# Fitting a nanobody to the thioesterase PaaI

The site on the bacterial hydroxyphenylacetyl-CoA thioesterase PaaI poses a problem of mixed chemistry. Charged side chains alternate with hydrophobic ones along a strand, flanked by loops and a helix. A binder has to cover the nonpolar surface while compensating any polar groups it takes away from water.

Target sequence: MFAADEASQALGIKVLELKPGGALLEMTVSDTMVNGHGIAHGGFVFLLADTAFACACNYPGAVTVAASADITFVSPARIGEVLTARAVERHRYGRSGIYDVTVTCGERLVAEFRGNSRTLR

Starting nanobody (VHH) sequence: EVQLVESGGGVVQPGGSLRLSCAASGFTFSSNYMYWYRQAAGIERELIASISTDGDTDYVDSVKGRFTISRDNSENTMYLQMNSLRAEDTGLYYCAKLSPRDILRVRNLLESFYWGQGTLVTVSS

This is the structural model for those sequences.
């Protein structure tokens, strides 16, 4: 039985700001995201940062994909915490771009992410 | 329910000016980024300007120096002052705000917005 599971896959990632080369996103850490100690799996933090990167490099225009990305996890994210991810364009050259995403909980740094983008023809 | 109602469109000669308004209701206006988009015939909607909750503004290059976005939080209204209008500015102008929809559920970023009905601006050549 497959129909009931499709709606439950939403992670609740919301876009708060969107401008050319920039995005701000928000995600609340849910119980489906955490281990037995209430700490979010790093893959969800990465997904939030990667989504912010994708918004920043695809808005307003051309289809742009990730060429590479890396993340540094600085502090844990815990159940119930509201994470924000701010993506900023650092540079564009030809069909490539460089973006930084900072993931925070309030003032606390959770992760730093660097994405390199490629605009498709 | 979110409602965005644009007004102020019309016909104007090149070099002329228009001021658009967007009356907003159904959400906390002062807590939301607001956007102006436009759509020329046969083309997807394009961003032209945005304004933050604190009044910080951003513009696409094609309108910088000619258009000014502003907001009045006490009246739940956003404005677009359009000066030095050109034929290329002809189109349907939309007020927009981001929705709370999960971004992973949309097929493109335009689906992440609530939209008004638009107001038509025609710059006669």
């Amino acid at each position: 039985m497959f129909a009931a599971d499709e709606a439950s896959q939403a992670l609740g990632i919301k876009v708060l700001e969107l401008k050319p080369g920039g995005a701000l996103l928000e995600m609340t850490v849910s119980d489906t995201m955490v281990n037995g100690h209430g700490i979010a799996h790093g893959g969800f933090v990465f997904l939030l940062a990667d989504t912010a990167f994708a918004c920043a490099c695809n808005y307003p225009g051309a289809v742009t994909v990730a060429a590479s990305a890396d993340i540094t996890f600085v502090s844990p994210a815990r159940i119930g915490e509201v994470l924000t991810a701010r993506a900023v364009e650092r540079h564009r050259y030809g069909r490539s771009g460089i973006y930084d995403v900072t993931v925070t909980c309030g003032e606390r740094l959770v992760a730093e992410f660097r994405g390199n983008s490629r605009t498709l023809r | 329910e979110v409602q965005l109602v644009e007004s102020g469109g019309g016909v104007v000669q090149p070099g002329g000016s228009l001021r658009l308004s967007c009356a907003a209701s159904g959400f906390t206006f002062s807590s939301n980024y607001m956007y102006w988009y436009r759509q020329a015939a046969g083309i997807e909607r394009e961003l032209i300007a945005s304004i933050s909750t604190d009044g910080d503004t951003d513009y696409v290059d094609s309108v910088k120096g000619r258009f000014t976005i502003s907001r009045d939080n006490s009246e739940n209204t956003m404005y677009l002052q359009m000066n030095s209008l050109r034929a290329e500015d002809t189109g349907l102008y939309y007020c927009a705000k981001l929705s709370p929809r999960d971004i992973l559920r949309v097929r493109n970023l335009l689906e992440s917005f609530y939209w008004g009905q638009g107001t038509l601006v025609t710059v006669s050549s």

All structures and binding effects here are computed predictions, not experimental results. Residues are numbered sequentially along each chain, without an antibody numbering scheme. Each variant makes one swap in the binder and is compared with the template, the best design so far.

## CDR2 and CDR3 along the target strand

Q: Is the S52->Y variant a weaker or stronger partner for the target?

A: Much stronger, the prediction suggests. Serine at this CDR2 position has no steady contact, whereas tyrosine lies against target K19, plausibly using its broad ring to cover the lysine's hydrocarbon stem. Binder Y33 also gains contact with target L18, although the framework loses some packing against target Y59 and P20. Y52 joins the template.

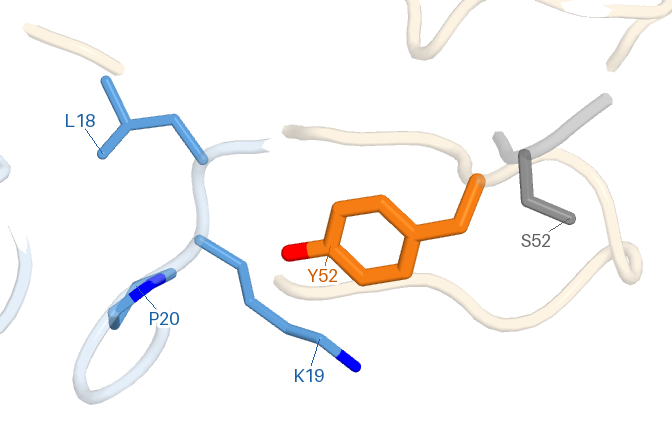
S52->Y beside target L18, K19 and P20, with the old side chain gray, the new one orange and target residues blue. Throughout, dashed lines are the polar contacts of just the one model drawn; the text follows the consensus of the predictions, so the two can differ.

Q: Does I103->T damage the interface?

A: Yes, predicted binding suffers greatly. In CDR3, I103 forms a backbone-to-backbone hydrogen bond with target I13 and nestles among target I13, V15 and T51. The variant cannot be placed reliably on the target. Threonine is probably too small and polar for this largely hydrophobic patch, and I103 stays.

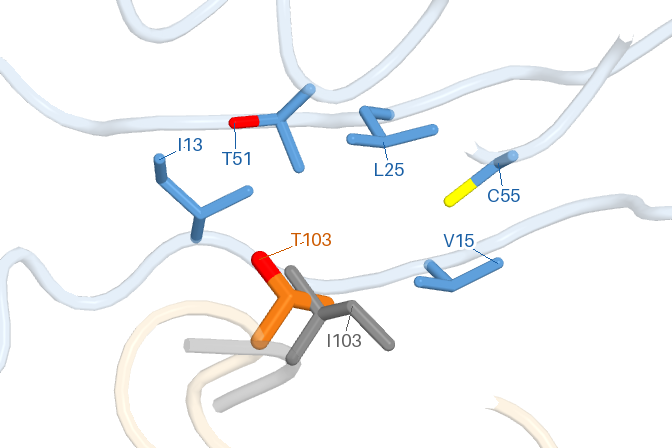
I103->T with target I13, V15, L25, T51 and C55.

Q: Is binding increased, decreased or unchanged by Y52->Q?

A: Sharply decreased, by prediction. The swap removes the CDR2 ring that rests on target K19, and no dependable bound arrangement emerges. A flexible, neutral amide may be a poor substitute for that flat surface. The template keeps Y52.

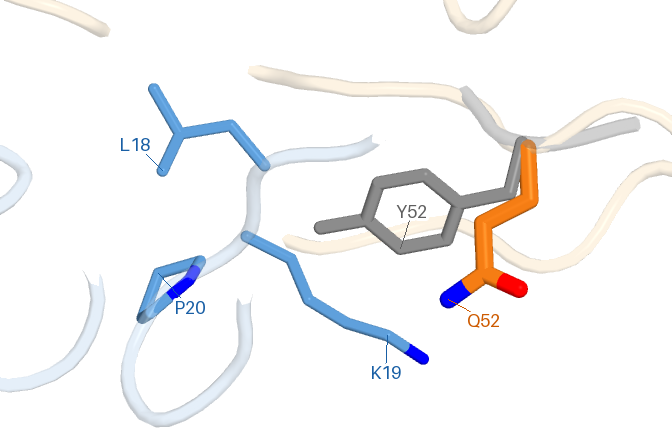
Y52->Q, laid onto the template's pose, with target L18, K19 and P20.

Q: Would S99->D leave the nanobody binding any differently from the template?

A: Yes, it is predicted to bind far more weakly. S99 in CDR3 only grazes target V15, and the variant has no trustworthy placement, so the contacts do not explain the loss. The added charge might disturb the loop's shape. S99 is retained.

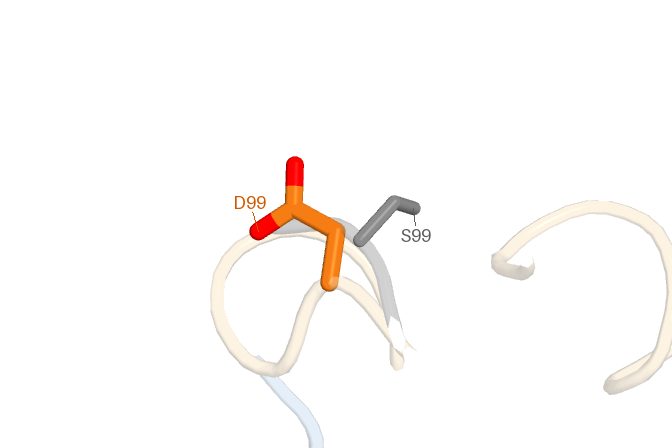
S99->D, laid onto the template's pose, with no target residue close enough to be drawn.

## CDR1 and the flanks of CDR3

Q: Would you expect Y35->W to destabilise the complex?

A: Yes, the modelled complex is strongly destabilised. Y35 in CDR1 hydrogen-bonds to the backbone of target L18 and leans on target Y59. Tryptophan is bulkier and lacks the hydroxyl, which may be why the variant finds no convincing fit. The swap is dropped.

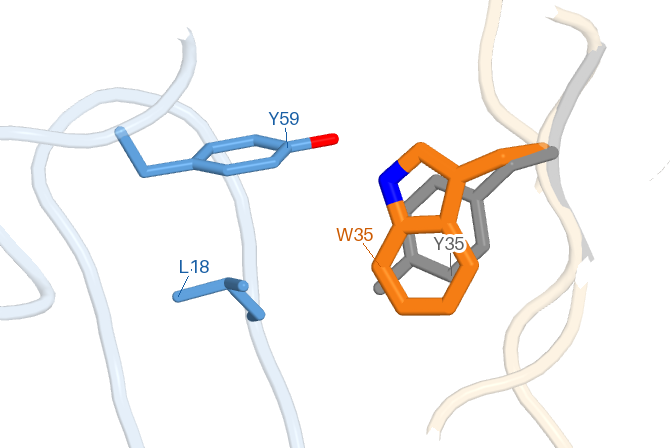
Y35->W, laid onto the template's pose, with target L18 and Y59.

Q: Is the R105->H variant a weaker or stronger partner?

A: Weaker, it appears from the prediction. R105 in CDR3 rests against target A10. Histidine meets target Q9 instead, while binder P100 gains contact with target K14. These small shifts offer no clear cause for the decline, and R105 stays.

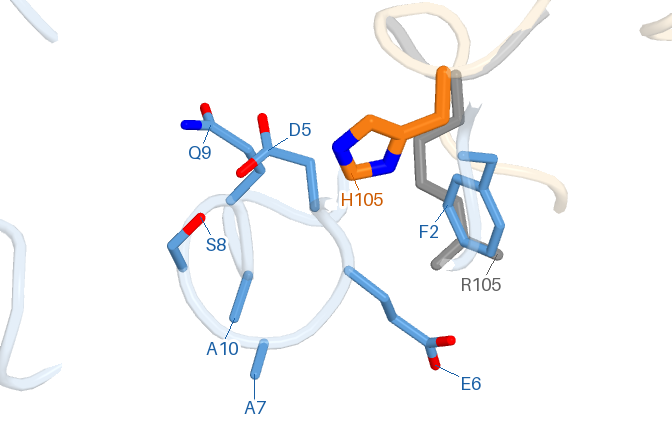
R105->H with target F2, D5, E6, A7, S8, Q9 and A10.

Q: Does S112->L harm the interface?

A: No, it is predicted to benefit binding. Serine at this CDR3 position makes no lasting contact, but leucine reaches target V15, probably extending the hydrophobic cover over the strand. Binder P100 also picks up target K14, while binder F113 loses target L18. L112 is carried forward.

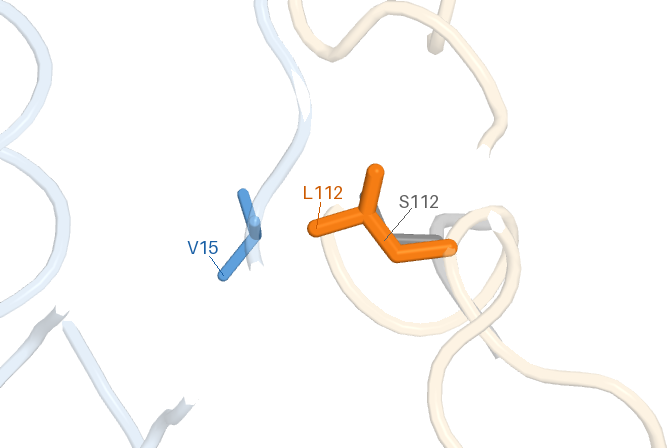
S112->L beside target V15.

Q: With L112 in the template, is binding increased, decreased or unchanged by Y35->W?

A: Decreased, as computed. This time tryptophan can be placed, touching target L18 and hydrogen-bonding to target Y59. However, the bond to the target L18 backbone disappears, as does binder L98's contact with that residue. The new interactions apparently fail to repay those losses, so Y35 remains.

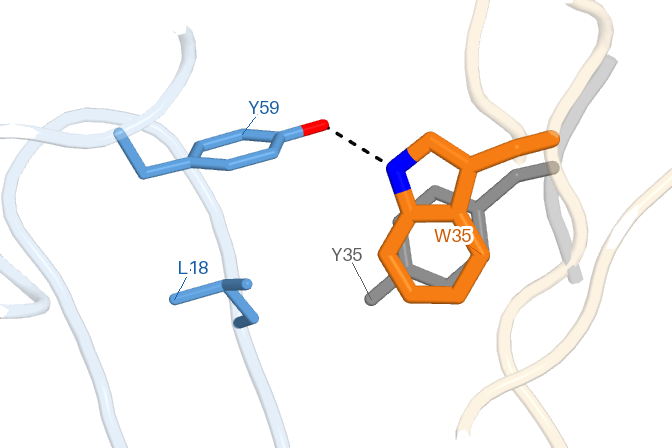
Y35->W with target L18 and Y59.

## Hydrogen bonds from CDR1 and CDR3

Q: Would Y35->E make the nanobody bind any differently?

A: Yes, far more weakly in the prediction, with no reliable bound structure. Glutamate is shorter than tyrosine and, when charged, cannot donate a hydrogen bond. Together with the tryptophan results, this suggests that the target L18 backbone suits a hydroxyl held at tyrosine's reach. Y35 is kept.

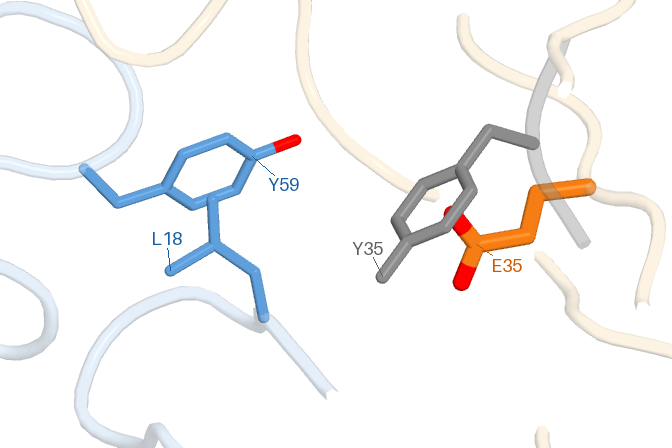
Y35->E with target L18 and Y59.

Q: Would you expect D102->M to destabilise the complex?

A: Yes, predicted stability falls steeply. D102 in CDR3 hydrogen-bonds to the backbone of target L11 and G12. Methionine trades those bonds for nonpolar contact with target L11 and I13, and neighbouring binder residues P100, I103 and L104 each lose some packing. New contacts at target N58 and Y59 seem unable to make up for a loosened loop. D102 stays.

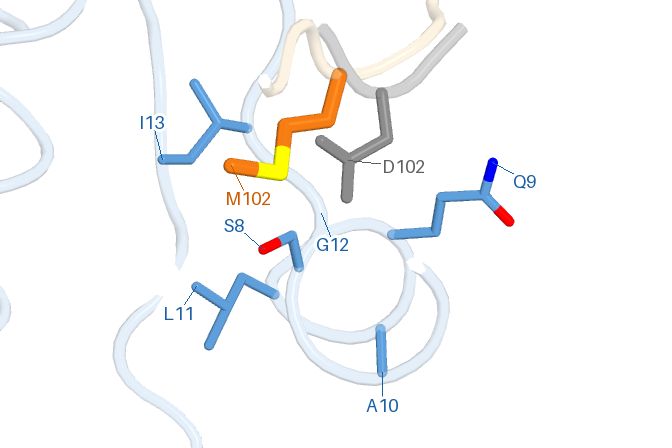
D102->M with target S8, Q9, A10, L11, G12 and I13.

Q: Is the Y33->R variant a weaker or stronger partner?

A: Much weaker, as modelled. Y33 in CDR1 hydrogen-bonds to target E17 and lies across target E17 and L18. Arginine could in principle pair with the glutamate, yet no credible complex results. The ring's fit probably matters more here than an opposite charge, and the template keeps Y33.

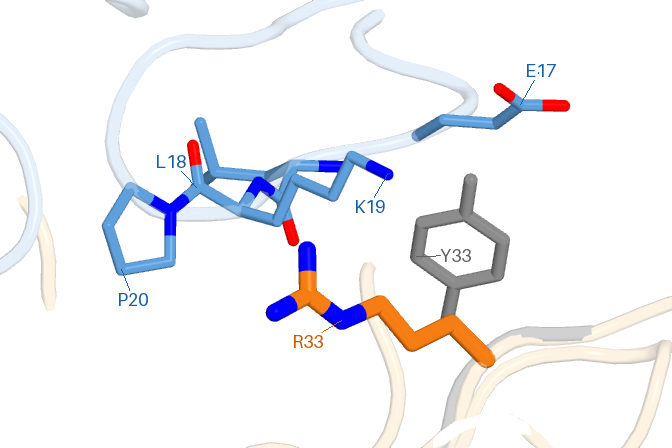
Y33->R, laid onto the template's pose, with target E17, L18, K19 and P20.

Q: Does D102->Q damage the interface?

A: Yes, binding is expected to suffer badly. Glutamine touches target G12 and K14 but, although polar, does not reproduce aspartate's backbone hydrogen bonds. Despite gains elsewhere, binder I103 loses contact with target V15 and T51. As with methionine, the likely lesson is that a short carboxylate seats this loop. D102 is retained.

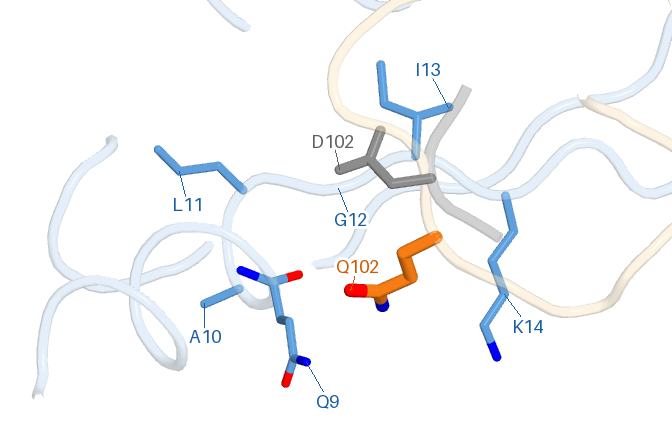
D102->Q with target Q9, A10, L11, G12, I13 and K14.

Q: Is binding increased, decreased or unchanged by Y33->L?

A: Decreased, according to the prediction. Leucine still touches target E17 but gives up the hydrogen bond and the contact with target L18. Among other shifts, binder L109 and F113 gain target L18, while binder Y52 loses target K19. Hydrophobic bulk alone seems to do only part of tyrosine's job, so Y33 stays.

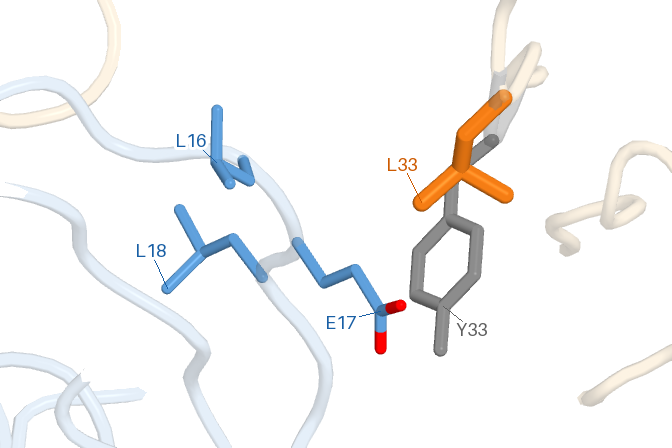
Y33->L with target L16, E17 and L18.

## Around target A10, Y59 and K19

Q: Would R105->L leave the nanobody binding any differently from the template?

A: No, predicted binding is essentially the same. Leucine rests on target A10 just as arginine does, suggesting that this CDR3 contact needs no positive charge. The template is unchanged.

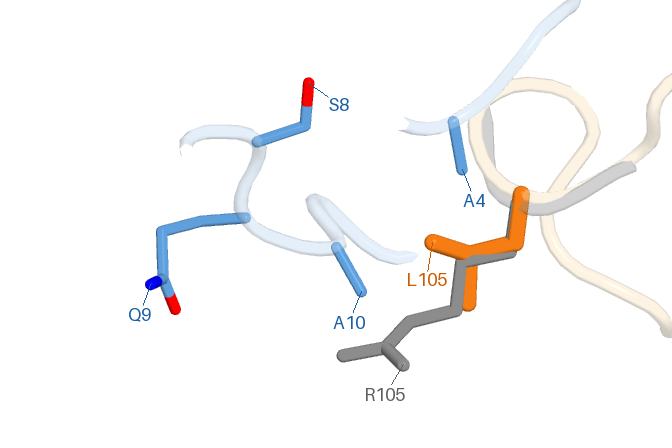
R105->L with target A4, S8, Q9 and A10.

Q: Would you expect L109->F to destabilise the complex?

A: No, the complex is predicted to be stabilised. In the template, L109 of CDR3 contacts only target Y59. Phenylalanine keeps that contact and also reaches target L18, C55 and N58. Its larger ring probably fills the space between strand and helix more completely. F109 enters the template.

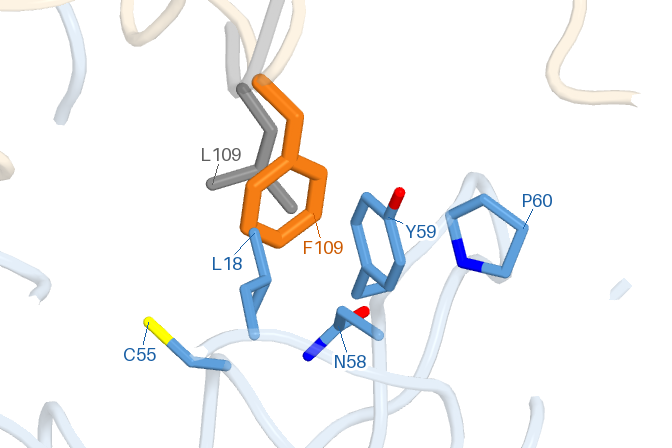
L109->F with target L18, C55, N58, Y59 and P60.

Q: Is the Y52->E variant a weaker or stronger partner?

A: Apparently neither, going by the prediction. Glutamate keeps contact with target K19 and adds a salt bridge to it. Charge pairing may make up for the missing ring, something neutral glutamine could not offer in an earlier template. With no clear gain, Y52 remains.

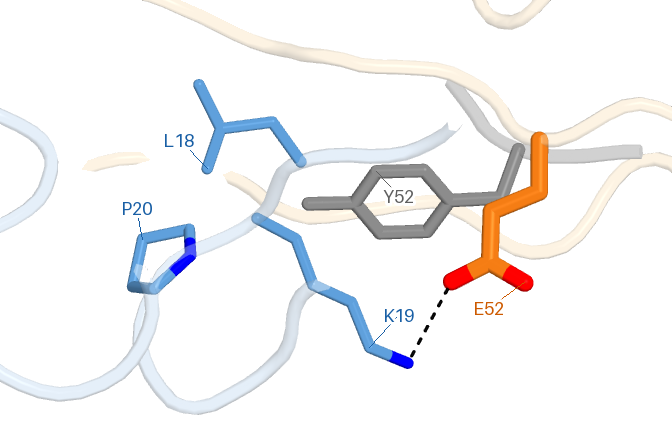
Y52->E with target L18, K19 and P20.

Q: Does R105->N harm the interface?

A: No, binding is predicted to hold. Asparagine merely brushes target A4 and A10, so arginine's firmer contact with target A10 looks dispensable. Losing that contact is therefore unlikely to be the whole reason for histidine's setback. The template keeps R105.

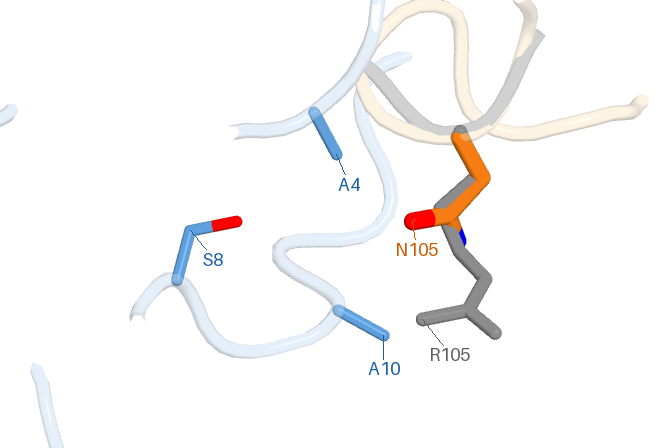
R105->N with target A4, S8 and A10.

## The whole interface

The best design overall combines S52->Y, S112->L and L109->F. It has a confidently modelled interface and is predicted to bind far better than the starting nanobody.

Final sequence: EVQLVESGGGVVQPGGSLRLSCAASGFTFSSNYMYWYRQAAGIERELIASIYTDGDTDYVDSVKGRFTISRDNSENTMYLQMNSLRAEDTGLYYCAKLSPRDILRVRNFLELFYWGQGTLVTVSS

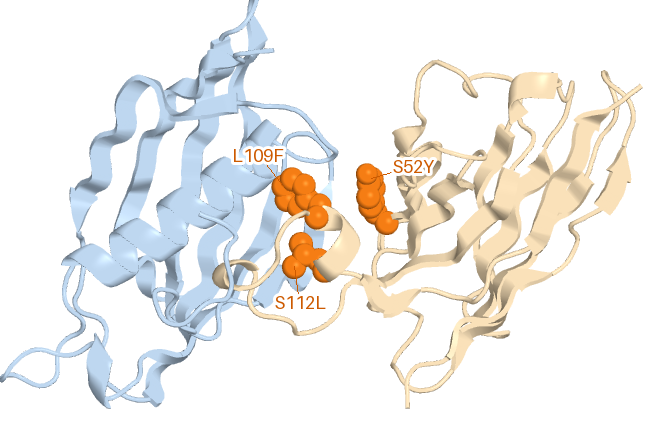
The final complex, with the target pale blue, the binder pale orange and the side chains that differ from the start as orange spheres.

## What this target wants from a binder

The predictions favor precise polar contacts surrounded by hydrophobic packing. In CDR1, they favor tyrosine at both 33 and 35, bonding to target E17 and the target L18 backbone respectively. In CDR3, they favor a short carboxylate at 102 for the backbone of target L11 and G12, and isoleucine at 103 for the patch around target I13 and V15.

The predicted gains come from larger side chains at lightly engaged binder positions: leucine at 112 against target V15, phenylalanine at 109 between target L18 and Y59, and tyrosine at 52 against target K19, where glutamate does about as well. Binder position 105 accepts arginine, leucine or asparagine, though histidine fares worse.

The predictions argue against serine or glutamine at 52, threonine at 103 and aspartate at 99. They also disfavor trading the hydrogen bonds of binder Y33, Y35 or D102 for bulk, hydrophobic contact or a new charge, even when that charge looks complementary to the target.